Interface mutations in an antibody Fv modelled against ribosomal protein uS17

The target was uS17, a protein of the small ribosomal subunit.

Target sequence: MALKERLGTVVSDKMDKTVVVAVVNRFPHSIYQKTVSRTTRYKAHDEENNCKVGDRVRITETRPLSATKRWSVAEVLRTTKQEKEAVK

Starting design: VH: EVQLVQSGGGLVKPGGSLRLSCAASGITLSYSRMSWVRQAPGKGLEWVSVIFAKGKTYYADSVKGRFTISRDNSKNTLYLQMNSLRAEDTAVYYCARHYLLGPKGSYFSYWGQGTLVTVSS VL: DIQMTQSPSSLSASVGDRVTITCRASQSIGYALNWYQQKPGKAPKLLIYAADYLKSGVPSRFSGSGSETEFTLTISSLHPDDFATYYCQQTYNSSSLTFGQGTKVEIK

The predicted pose of the binder on its target:
């Protein structure tokens, strides 16, 4: 059984080794043919202080190597921002 | 779709140098923890080096001082500069991308296809 | 460095056999241990991560167990596709990621 994963966007990087990741879930609404969405915010561990606000990331449940079960940034996924960052 | 495409191997005499390349697509290497892993013919896997997302590097004792891991963000490419090569460095070299599992722990989620380096007189 | 010792170095087995491979760490590594499968001429493939989590897409006949210093990979019923070499890897020390020596599983 694999650890749970979520895809989201970093919305806060103010804390040491911790980021807040916004995960948007979208659901179709068959009657009105529009999308309904819900955003959940997760605190995720970022050991290297690597993430910046706007980064697209995958987070995973932490293995209980600590007393508190939490999420951790497993990988940074880039789209439009990675092109700008790569040029620098 | 993530791909790691390697190049730069070949035959070199002892004491020589080579630079291996690992070009990434589908991910940005500037935000990825990356490693080199090697395997001598008929032998097991040996971790060689890691570069962290912010650029800190570490090496196996067997290559420390001779090998340098680096990346070029503008080319989205990981490198391994190998100097003072020895016969014992003969191996297939793989680049690999880490998937992080918390403060400690990771696994190699993607591997390059491997590049043969032969160090022989 | 954290040394990882696998046993056995090789084994011969028949399709349908239960196969058990052991990996021992020279110090406690918690659950920070992975298992890889490698076939000739190919890059390794992850099977198990964090001691006992099965990678998505890996058959359920593979399982991992153990913690701290002793870990086991089990194949409950060997398939023809399972003839390969298996490696454990500690990732407790993120700056020195050592592998076991490998266990070659051969057809009898």
């Amino acid at each position: 059984m694999a650890l749970k994963e979520r895809l989201g966007t970093v919305v806060s990087d103010k804390m040491d080794k911790t980021v807040v990741v916004a995960v948007v879930n979208r659901f179709p609404h068959s009657i009105y043919q529009k999308t309904v969405s819900r955003t959940t915010r997760y605190k995720a561990h970022d050991e290297e202080n690597n993430c910046k606000v706007g980064d697209r990331v995958r987070i995973t449940e932490t293995r209980p190597l600590s007393a508190t079960k939490r999420w951790s940034v497993a990988e940074v996924l880039r789209t439009t921002k990675q092109e700008k960052e790569a040029v620098k | 779709e993530v791909q790691l495409v390697q190049s730069g191997g070949g035959l070199v005499k002892p004491g020589g140098s080579l630079r291996l390349s690992c070009a990434a697509s589908g991910i940005t290497l500037s935000y990825s923890r990356m490693s080199w892993v090697r395997q001598a013919p008929g032998k097991g896997l040996e971790w060689v080096s890691v570069i962290f997302a912010k650029g800190k590097t570490y090496y196996a004792d067997s290559v420390k001082g001779r090998f340098t891991i680096s990346r070029d963000n503008s080319k989205n490419t990981l490198y391994l500069q190998m100097n003072s090569l020895r016969a014992e460095d003969t191996a297939v070299y793989y680049c690999a991308r880490h998937y992080l599992l918390g403060p400690k722990g990771s696994y190699f989620s993607y591997w390059g296809q491997g590049t043969l380096v032969t160090v022989s007189s | 460095d954290i040394q990882m010792t696998q046993s056995p170095s090789s084994l011969s087995a028949s399709v349908g056999d239960r196969v058990t491979i052991t990996c021992r760490a020279s110090q406690s590594i918690g659950y920070a241990l992975n298992w890889y499968q490698q076939k000739p001429g190919k890059a390794p493939k992850l099977l198990i991560y964090a001691a006992d989590y099965l990678k998505s897409g890996v058959p359920s006949r593979f399982s991992g167990s153990g913690s701290e210093t002793e870990f086991t990979l089990t194949i409950s019923s060997l398939h023809p596709d399972d003839f390969a070499t298996y490696y454990c890897q500690q990732t407790y020390n993120s700056s020195s990621l050592t592998f076991g020596q490998g266990t070659k599983v051969e057809i009898k």

All structures and changes in binding were computed, and none was checked by experiment. Antibody residues are prefixed VH or VL and numbered sequentially along each chain; unprefixed residues belong to the target.

In the starting design, CDR-H3 lay against the target's strands. VH Tyr99 hydrogen-bonded to Glu5, the backbones of VH Leu100 and VH Gly102 bonded to Ala74 and Ser72, and VH Arg97 formed a salt bridge with Glu75. VH Arg33 and CDR-H2 met the loop from Glu48 to Asn50, while VL covered Ala2, Leu3, Arg63 and Leu65.

1. VH F52Y was predicted to destabilize the complex and was dropped. In CDR-H2, phenylalanine and tyrosine both rested against Glu48. The added hydroxyl found no hydrogen-bond partner on the target, but the contacts did not otherwise explain the loss.

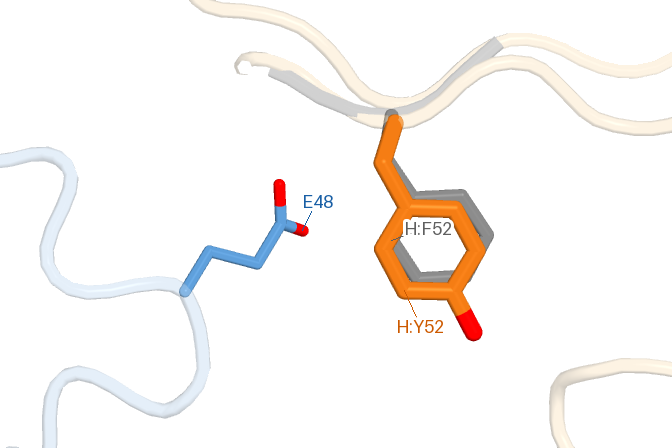
VH F52Y beside Glu48, with the old side chain gray, the new one orange and target residues blue. Dashes in these pictures mark polar contacts in a single prediction; the text follows the consensus of the predictions, so the two can differ.

2. VH Y31L + VL D52N improved predicted binding and became the best design so far. In CDR-H1, the leucine retained the tyrosine's contact with Val76, reached Thr79 and made a backbone hydrogen bond to Asn50. VH Lys54 also settled against Glu48. In CDR-L2, the asparagine gave up the aspartate's salt bridge with Arg63. A better fit of leucine may have outweighed that loss, although neither mutation was tested alone.

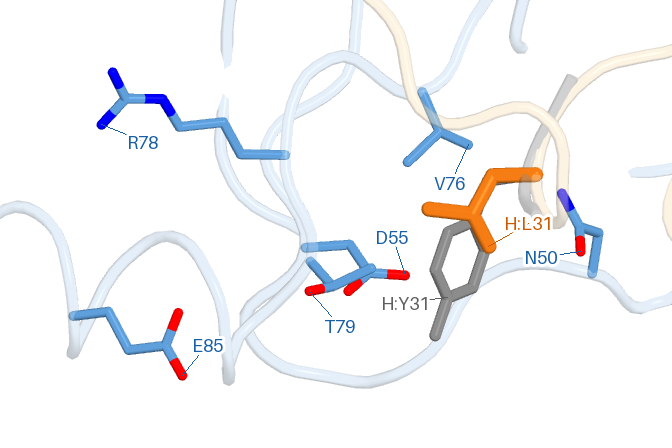
VH Y31L with Asn50, Val76, Arg78 and Thr79.

3. With VH A53I, predicted affinity increased, and the mutation was carried forward. The alanine, in CDR-H2, had made a backbone hydrogen bond to Glu48; the isoleucine instead leaned on Asn50. Several contacts elsewhere lapsed, including the bond from VH Leu31 to Asn50, so the gain may have come from how closely the branched side chain fitted.

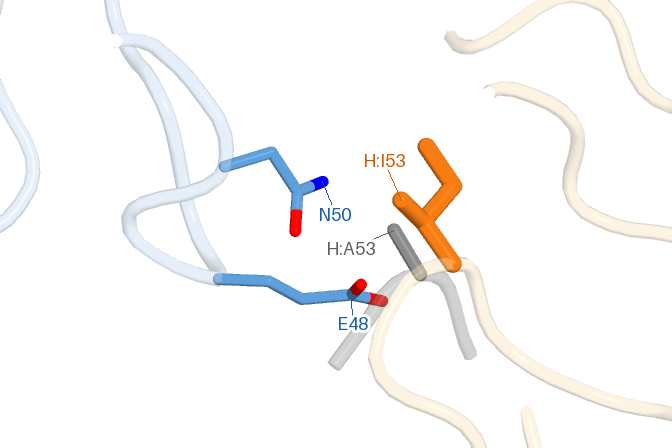
VH A53I with Glu48 and Asn50.

4. VL N52V + VL Y53L sharply reduced predicted binding and was discarded. VL residue 52 only grazed the target before and after, and leucine preserved the tyrosine's contact with Leu3. However, VL Tyr31 left Arg63, and it, VL Ala50 and VL Leu53 now met Pro64. The two aliphatic side chains in CDR-L2 may have shifted VL into a poorer position.

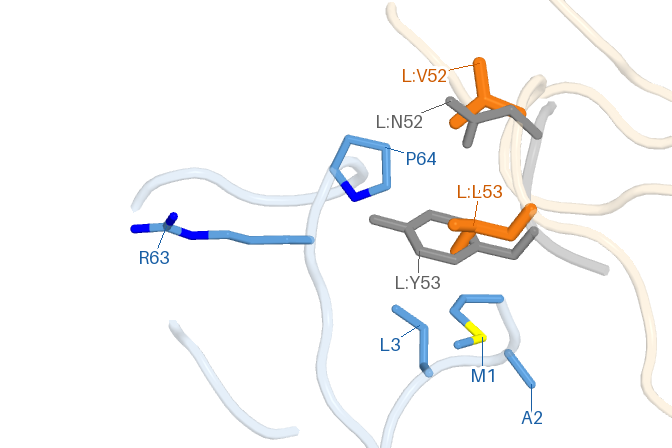
VL N52V + VL Y53L with Leu3, Arg63 and Pro64.

5. VH F52D + VL Y31D was predicted to destabilize the complex severely and was rejected. The original rings had lain against Glu48 and Arg63, respectively. The mutant could not be placed reliably, leaving its contacts unknown. Loss of aromatic surface and repulsion between VH Asp52 and Glu48 were both plausible causes.

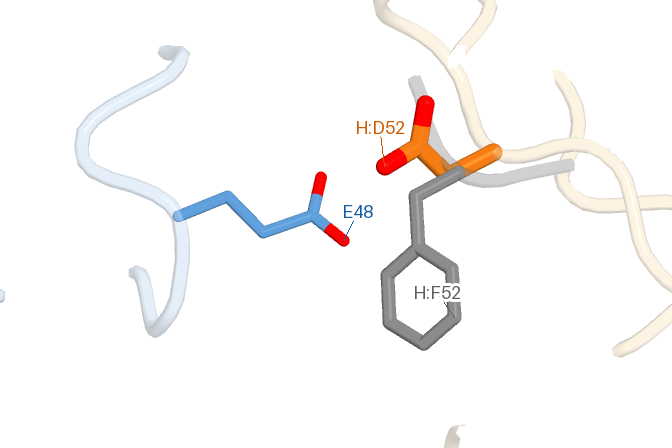
VH F52D with Glu48.

6. VH F52Y, repeated on the best design so far, left predicted binding essentially unchanged and was not adopted. Either ring again contacted Glu48. The hydroxyl thus offered no advantage in either background.

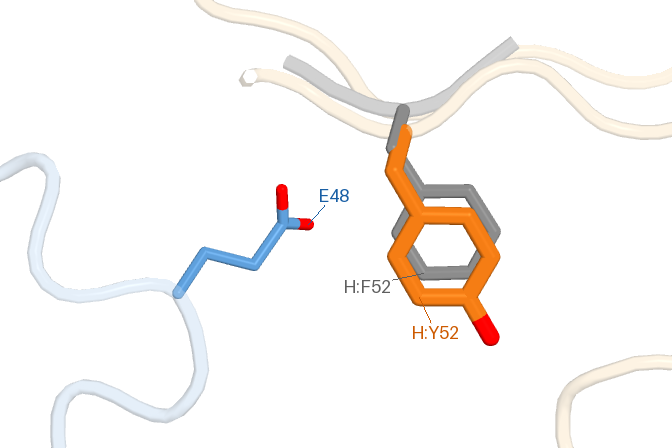
VH F52Y with Glu48.

7. Predicted affinity decreased with VH I53F, so isoleucine stayed. Phenylalanine maintained contact with Asn50, touched Glu48 and restored the backbone hydrogen bond to it. These additions did not help, perhaps because a rigid ring was too bulky for this polar loop.

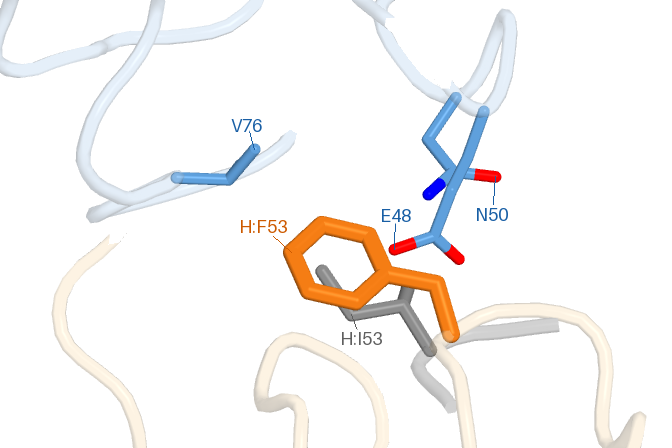
VH I53F with Glu48, Asn50 and Val76.

8. VH I53Y also reduced predicted binding and was set aside. Tyrosine lay against Asn50, as isoleucine had, and recovered the backbone bond to Glu48, while VH Tyr99 regained contact with Glu75. Both aromatic mutants suggested that side-chain shape mattered more here than that bond.

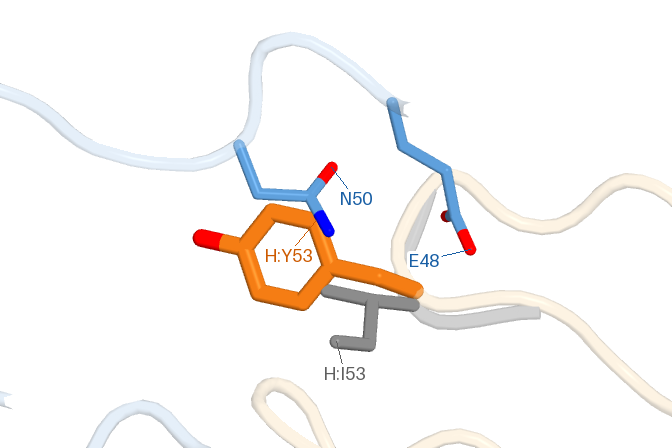
VH I53Y with Glu48 and Asn50.

9. VH R97K was predicted to stabilize the complex and became the best design so far. In CDR-H3, lysine conserved the salt bridge with Glu75 without the arginine's additional packing, and VH Tyr99 came back into contact with that glutamate. The slimmer cation may have left room for the tyrosine while still pairing the charge.

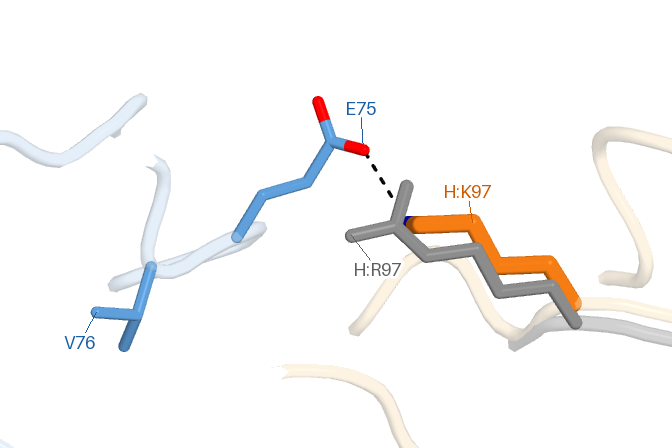
VH R97K with Glu75 and Val76.

10. VH G102N lowered predicted affinity and was not retained. The glycine, in CDR-H3, had bonded to Ser72 through its backbone. Asparagine replaced this with a hydrogen bond to Thr62 and contacts with Thr62, Leu65 and Ser72, but VH Pro103 lost both His45 and Leu65. Adding a side chain probably displaced a closely fitted turn.

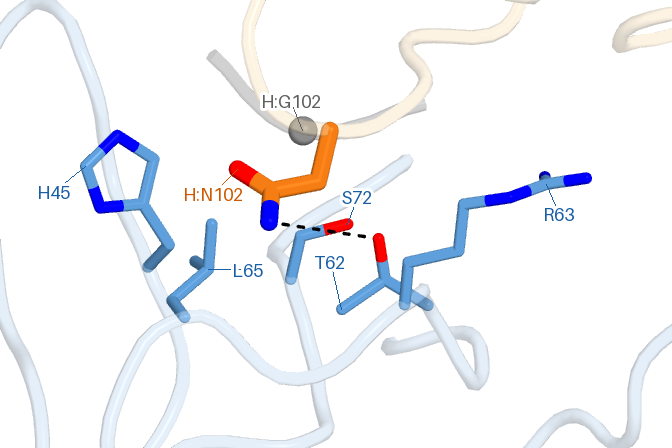
VH G102N with His45, Thr62, Leu65 and Ser72.

11. For VH I53N + VL Y53L, predicted binding was greatly reduced, and neither mutation was kept. The asparagine still met Asn50 and added packing and a backbone hydrogen bond with Glu48. The leucine still touched Leu3, but neighbouring VL Leu54 lost its backbone bond to Ala2. VL Y53L had now appeared in two heavily penalized mutants, which cast suspicion on it without isolating its effect.

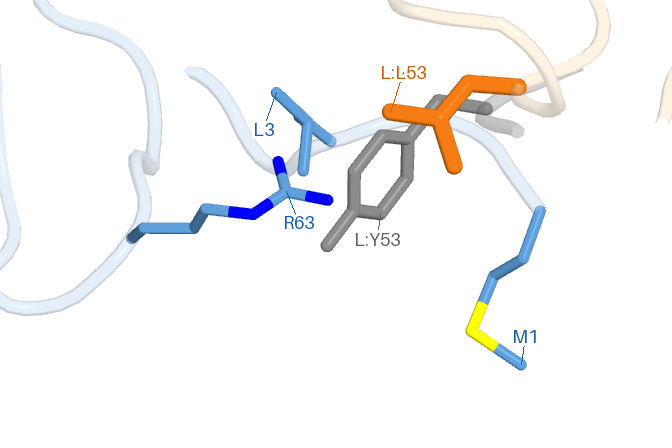
VL Y53L with Met1, Leu3 and Arg63.

12. VH R33T + VL Y31R caused a large decrease in predicted affinity and was discarded. The short threonine in CDR-H1 lost the salt bridge with Glu48. In CDR-L1, arginine made no lasting contact where tyrosine had rested on Arg63, possibly because the like charges repelled. The bond from VL Leu54 to Ala2 also disappeared. Either mutation could have been responsible.

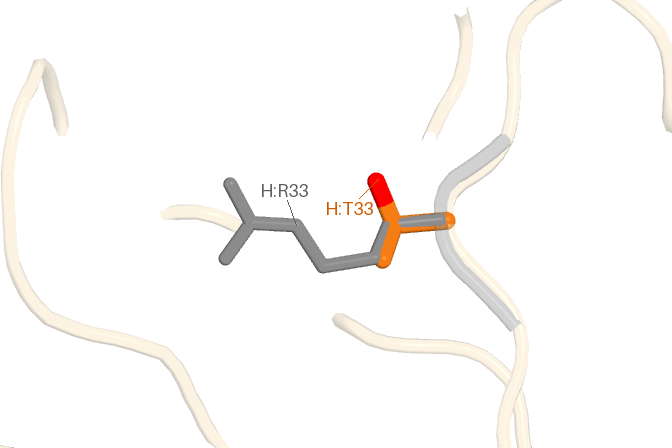
VH R33T, with the old binder laid onto the new pose and no target residue near enough to draw.

13. VH K54N was predicted to destabilize the complex, and lysine remained. From CDR-H2, it had hydrogen-bonded to the backbones of Glu48 and Asn49, whereas asparagine made only a bond from its own backbone to Glu48. VH Ile53 gained contacts with Glu48, but VH Leu31 lost Arg78. The shorter, neutral side chain probably could not reach the loop's carbonyls as well.

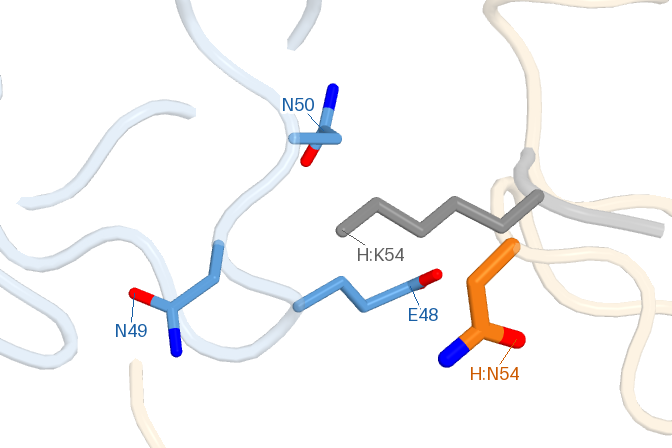
VH K54N with Glu48, Asn49 and Asn50.

14. Predicted binding was about the same with VH P103Q, which was not adopted. In CDR-H3, glutamine held the proline's contact with His45 but not that with Leu65, suggesting that neither the ring nor the Leu65 contact was essential.

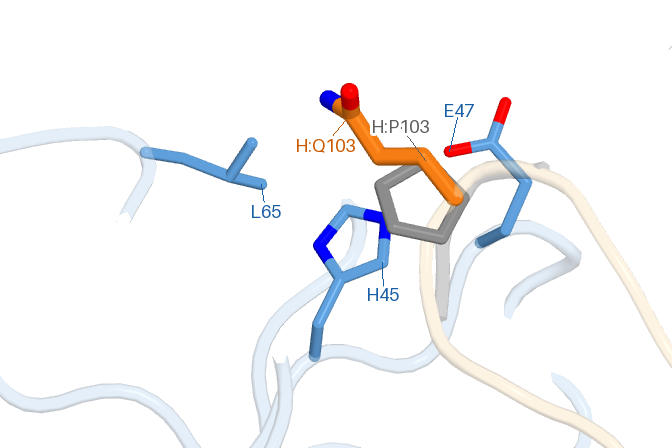
VH P103Q with His45, Glu47 and Leu65.

15. VL L54V made no appreciable difference to predicted affinity, so leucine stayed. Both residues joined CDR-L2 to Met1 and Ala2 through backbone-to-backbone hydrogen bonds, which a smaller side chain could evidently support.

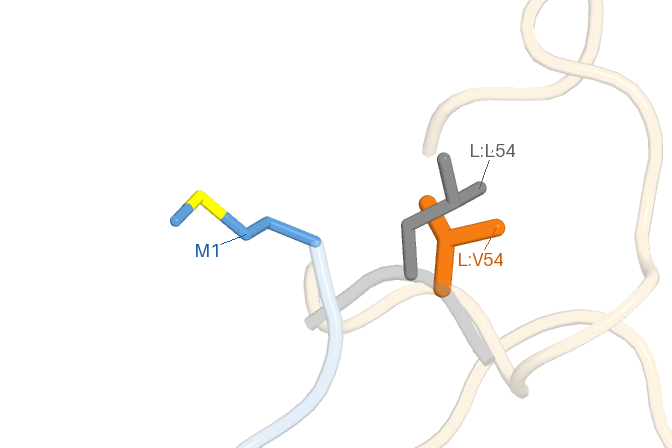
VL L54V with Met1.

16. VL L54N likewise left predicted binding unchanged and was not carried forward. The same bonds to Met1 and Ala2 survived with a polar side chain, implying that this position contributed mainly through its backbone.

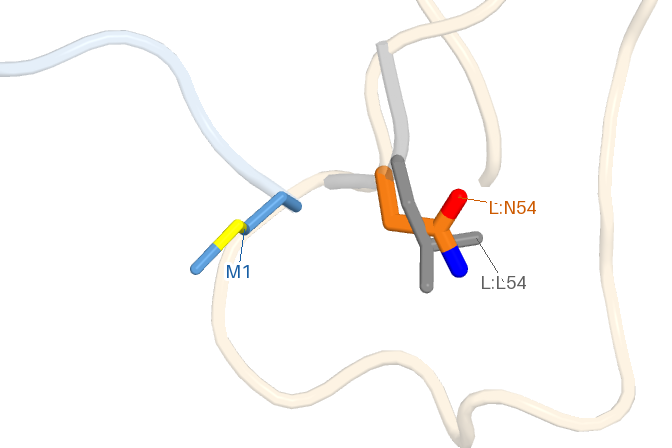
VL L54N with Met1.

17. VH R33Y + VH L100F was predicted to destabilize the complex strongly and was rejected. Tyrosine touched Glu48 but could not replace the arginine's salt bridge. Phenylalanine preserved the leucine's backbone bond and packing with Ala74 and extended to His45 and Glu47. Although CDR-H2 gained contacts with Glu48, hydrogen bonds from VH Gly102 to Ser72 and VL Leu54 to Ala2 were lost. The missing charge, crowding by the new rings, or both may have been the cause.

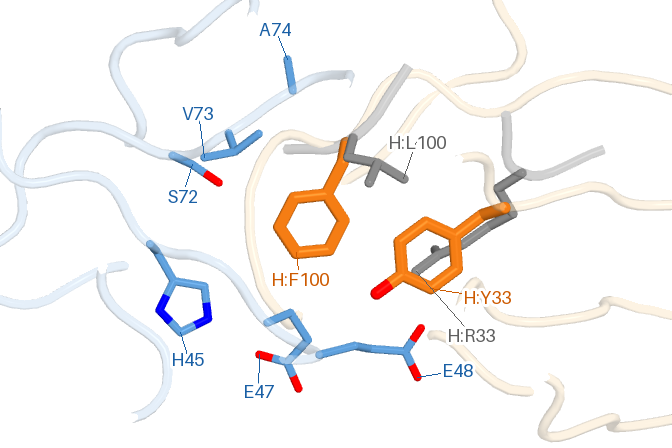
VH R33Y + VH L100F with His45, Glu47, Glu48, Ser72 and Ala74.

The best design overall was mutant 9, carrying VH Y31L + VH A53I + VH R97K + VL D52N. Its predicted binding was much improved over the start, and its interface was modelled with confidence.

Final design: VH: EVQLVQSGGGLVKPGGSLRLSCAASGITLSLSRMSWVRQAPGKGLEWVSVIFIKGKTYYADSVKGRFTISRDNSKNTLYLQMNSLRAEDTAVYYCAKHYLLGPKGSYFSYWGQGTLVTVSS VL: DIQMTQSPSSLSASVGDRVTITCRASQSIGYALNWYQQKPGKAPKLLIYAANYLKSGVPSRFSGSGSETEFTLTISSLHPDDFATYYCQQTYNSSSLTFGQGTKVEIK

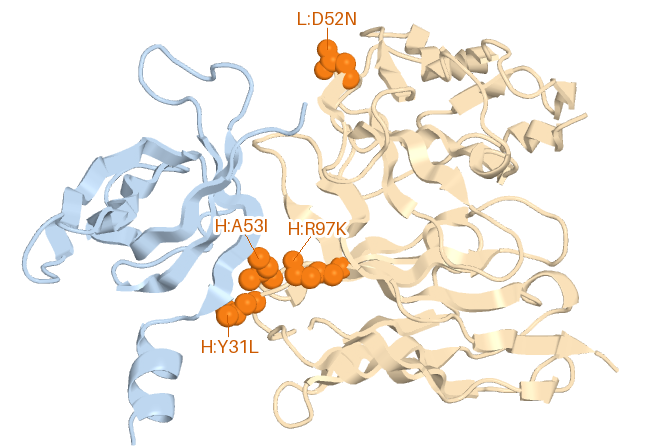
The final complex, with the target pale blue, the binder pale orange and side chains that differ from the start as orange spheres.

Against this target, the predictions favored cations facing two glutamates: lysine at VH 97 for Glu75 and, on the evidence of double mutants only, arginine at VH 33 for Glu48. The loop from Glu48 to Asn50 was best served by phenylalanine at VH 52, isoleucine at VH 53 and a long lysine at VH 54. Leucine at VH 31 lay against Val76, Arg78 and Thr79, though its benefit was never separated from that of VL D52N. At the centre, the favored design retained VH Tyr99 across the strands, VH Leu100 bonded to Ala74 and an unencumbered VH Gly102 beside Ser72. It also kept tyrosines at VL 31 for Arg63 and at VL 49 and VL 53 for Leu3, whereas VH 103 and VL 54 tolerated substitution.

The predictions disfavored aromatic rings at VH 53, asparagine at VH 54 or VH 102, and every double mutant that removed VH Arg33, VL Tyr31 or VL Tyr53. Extra contacts alone were a poor guide, since several mutants gained them while losing predicted affinity.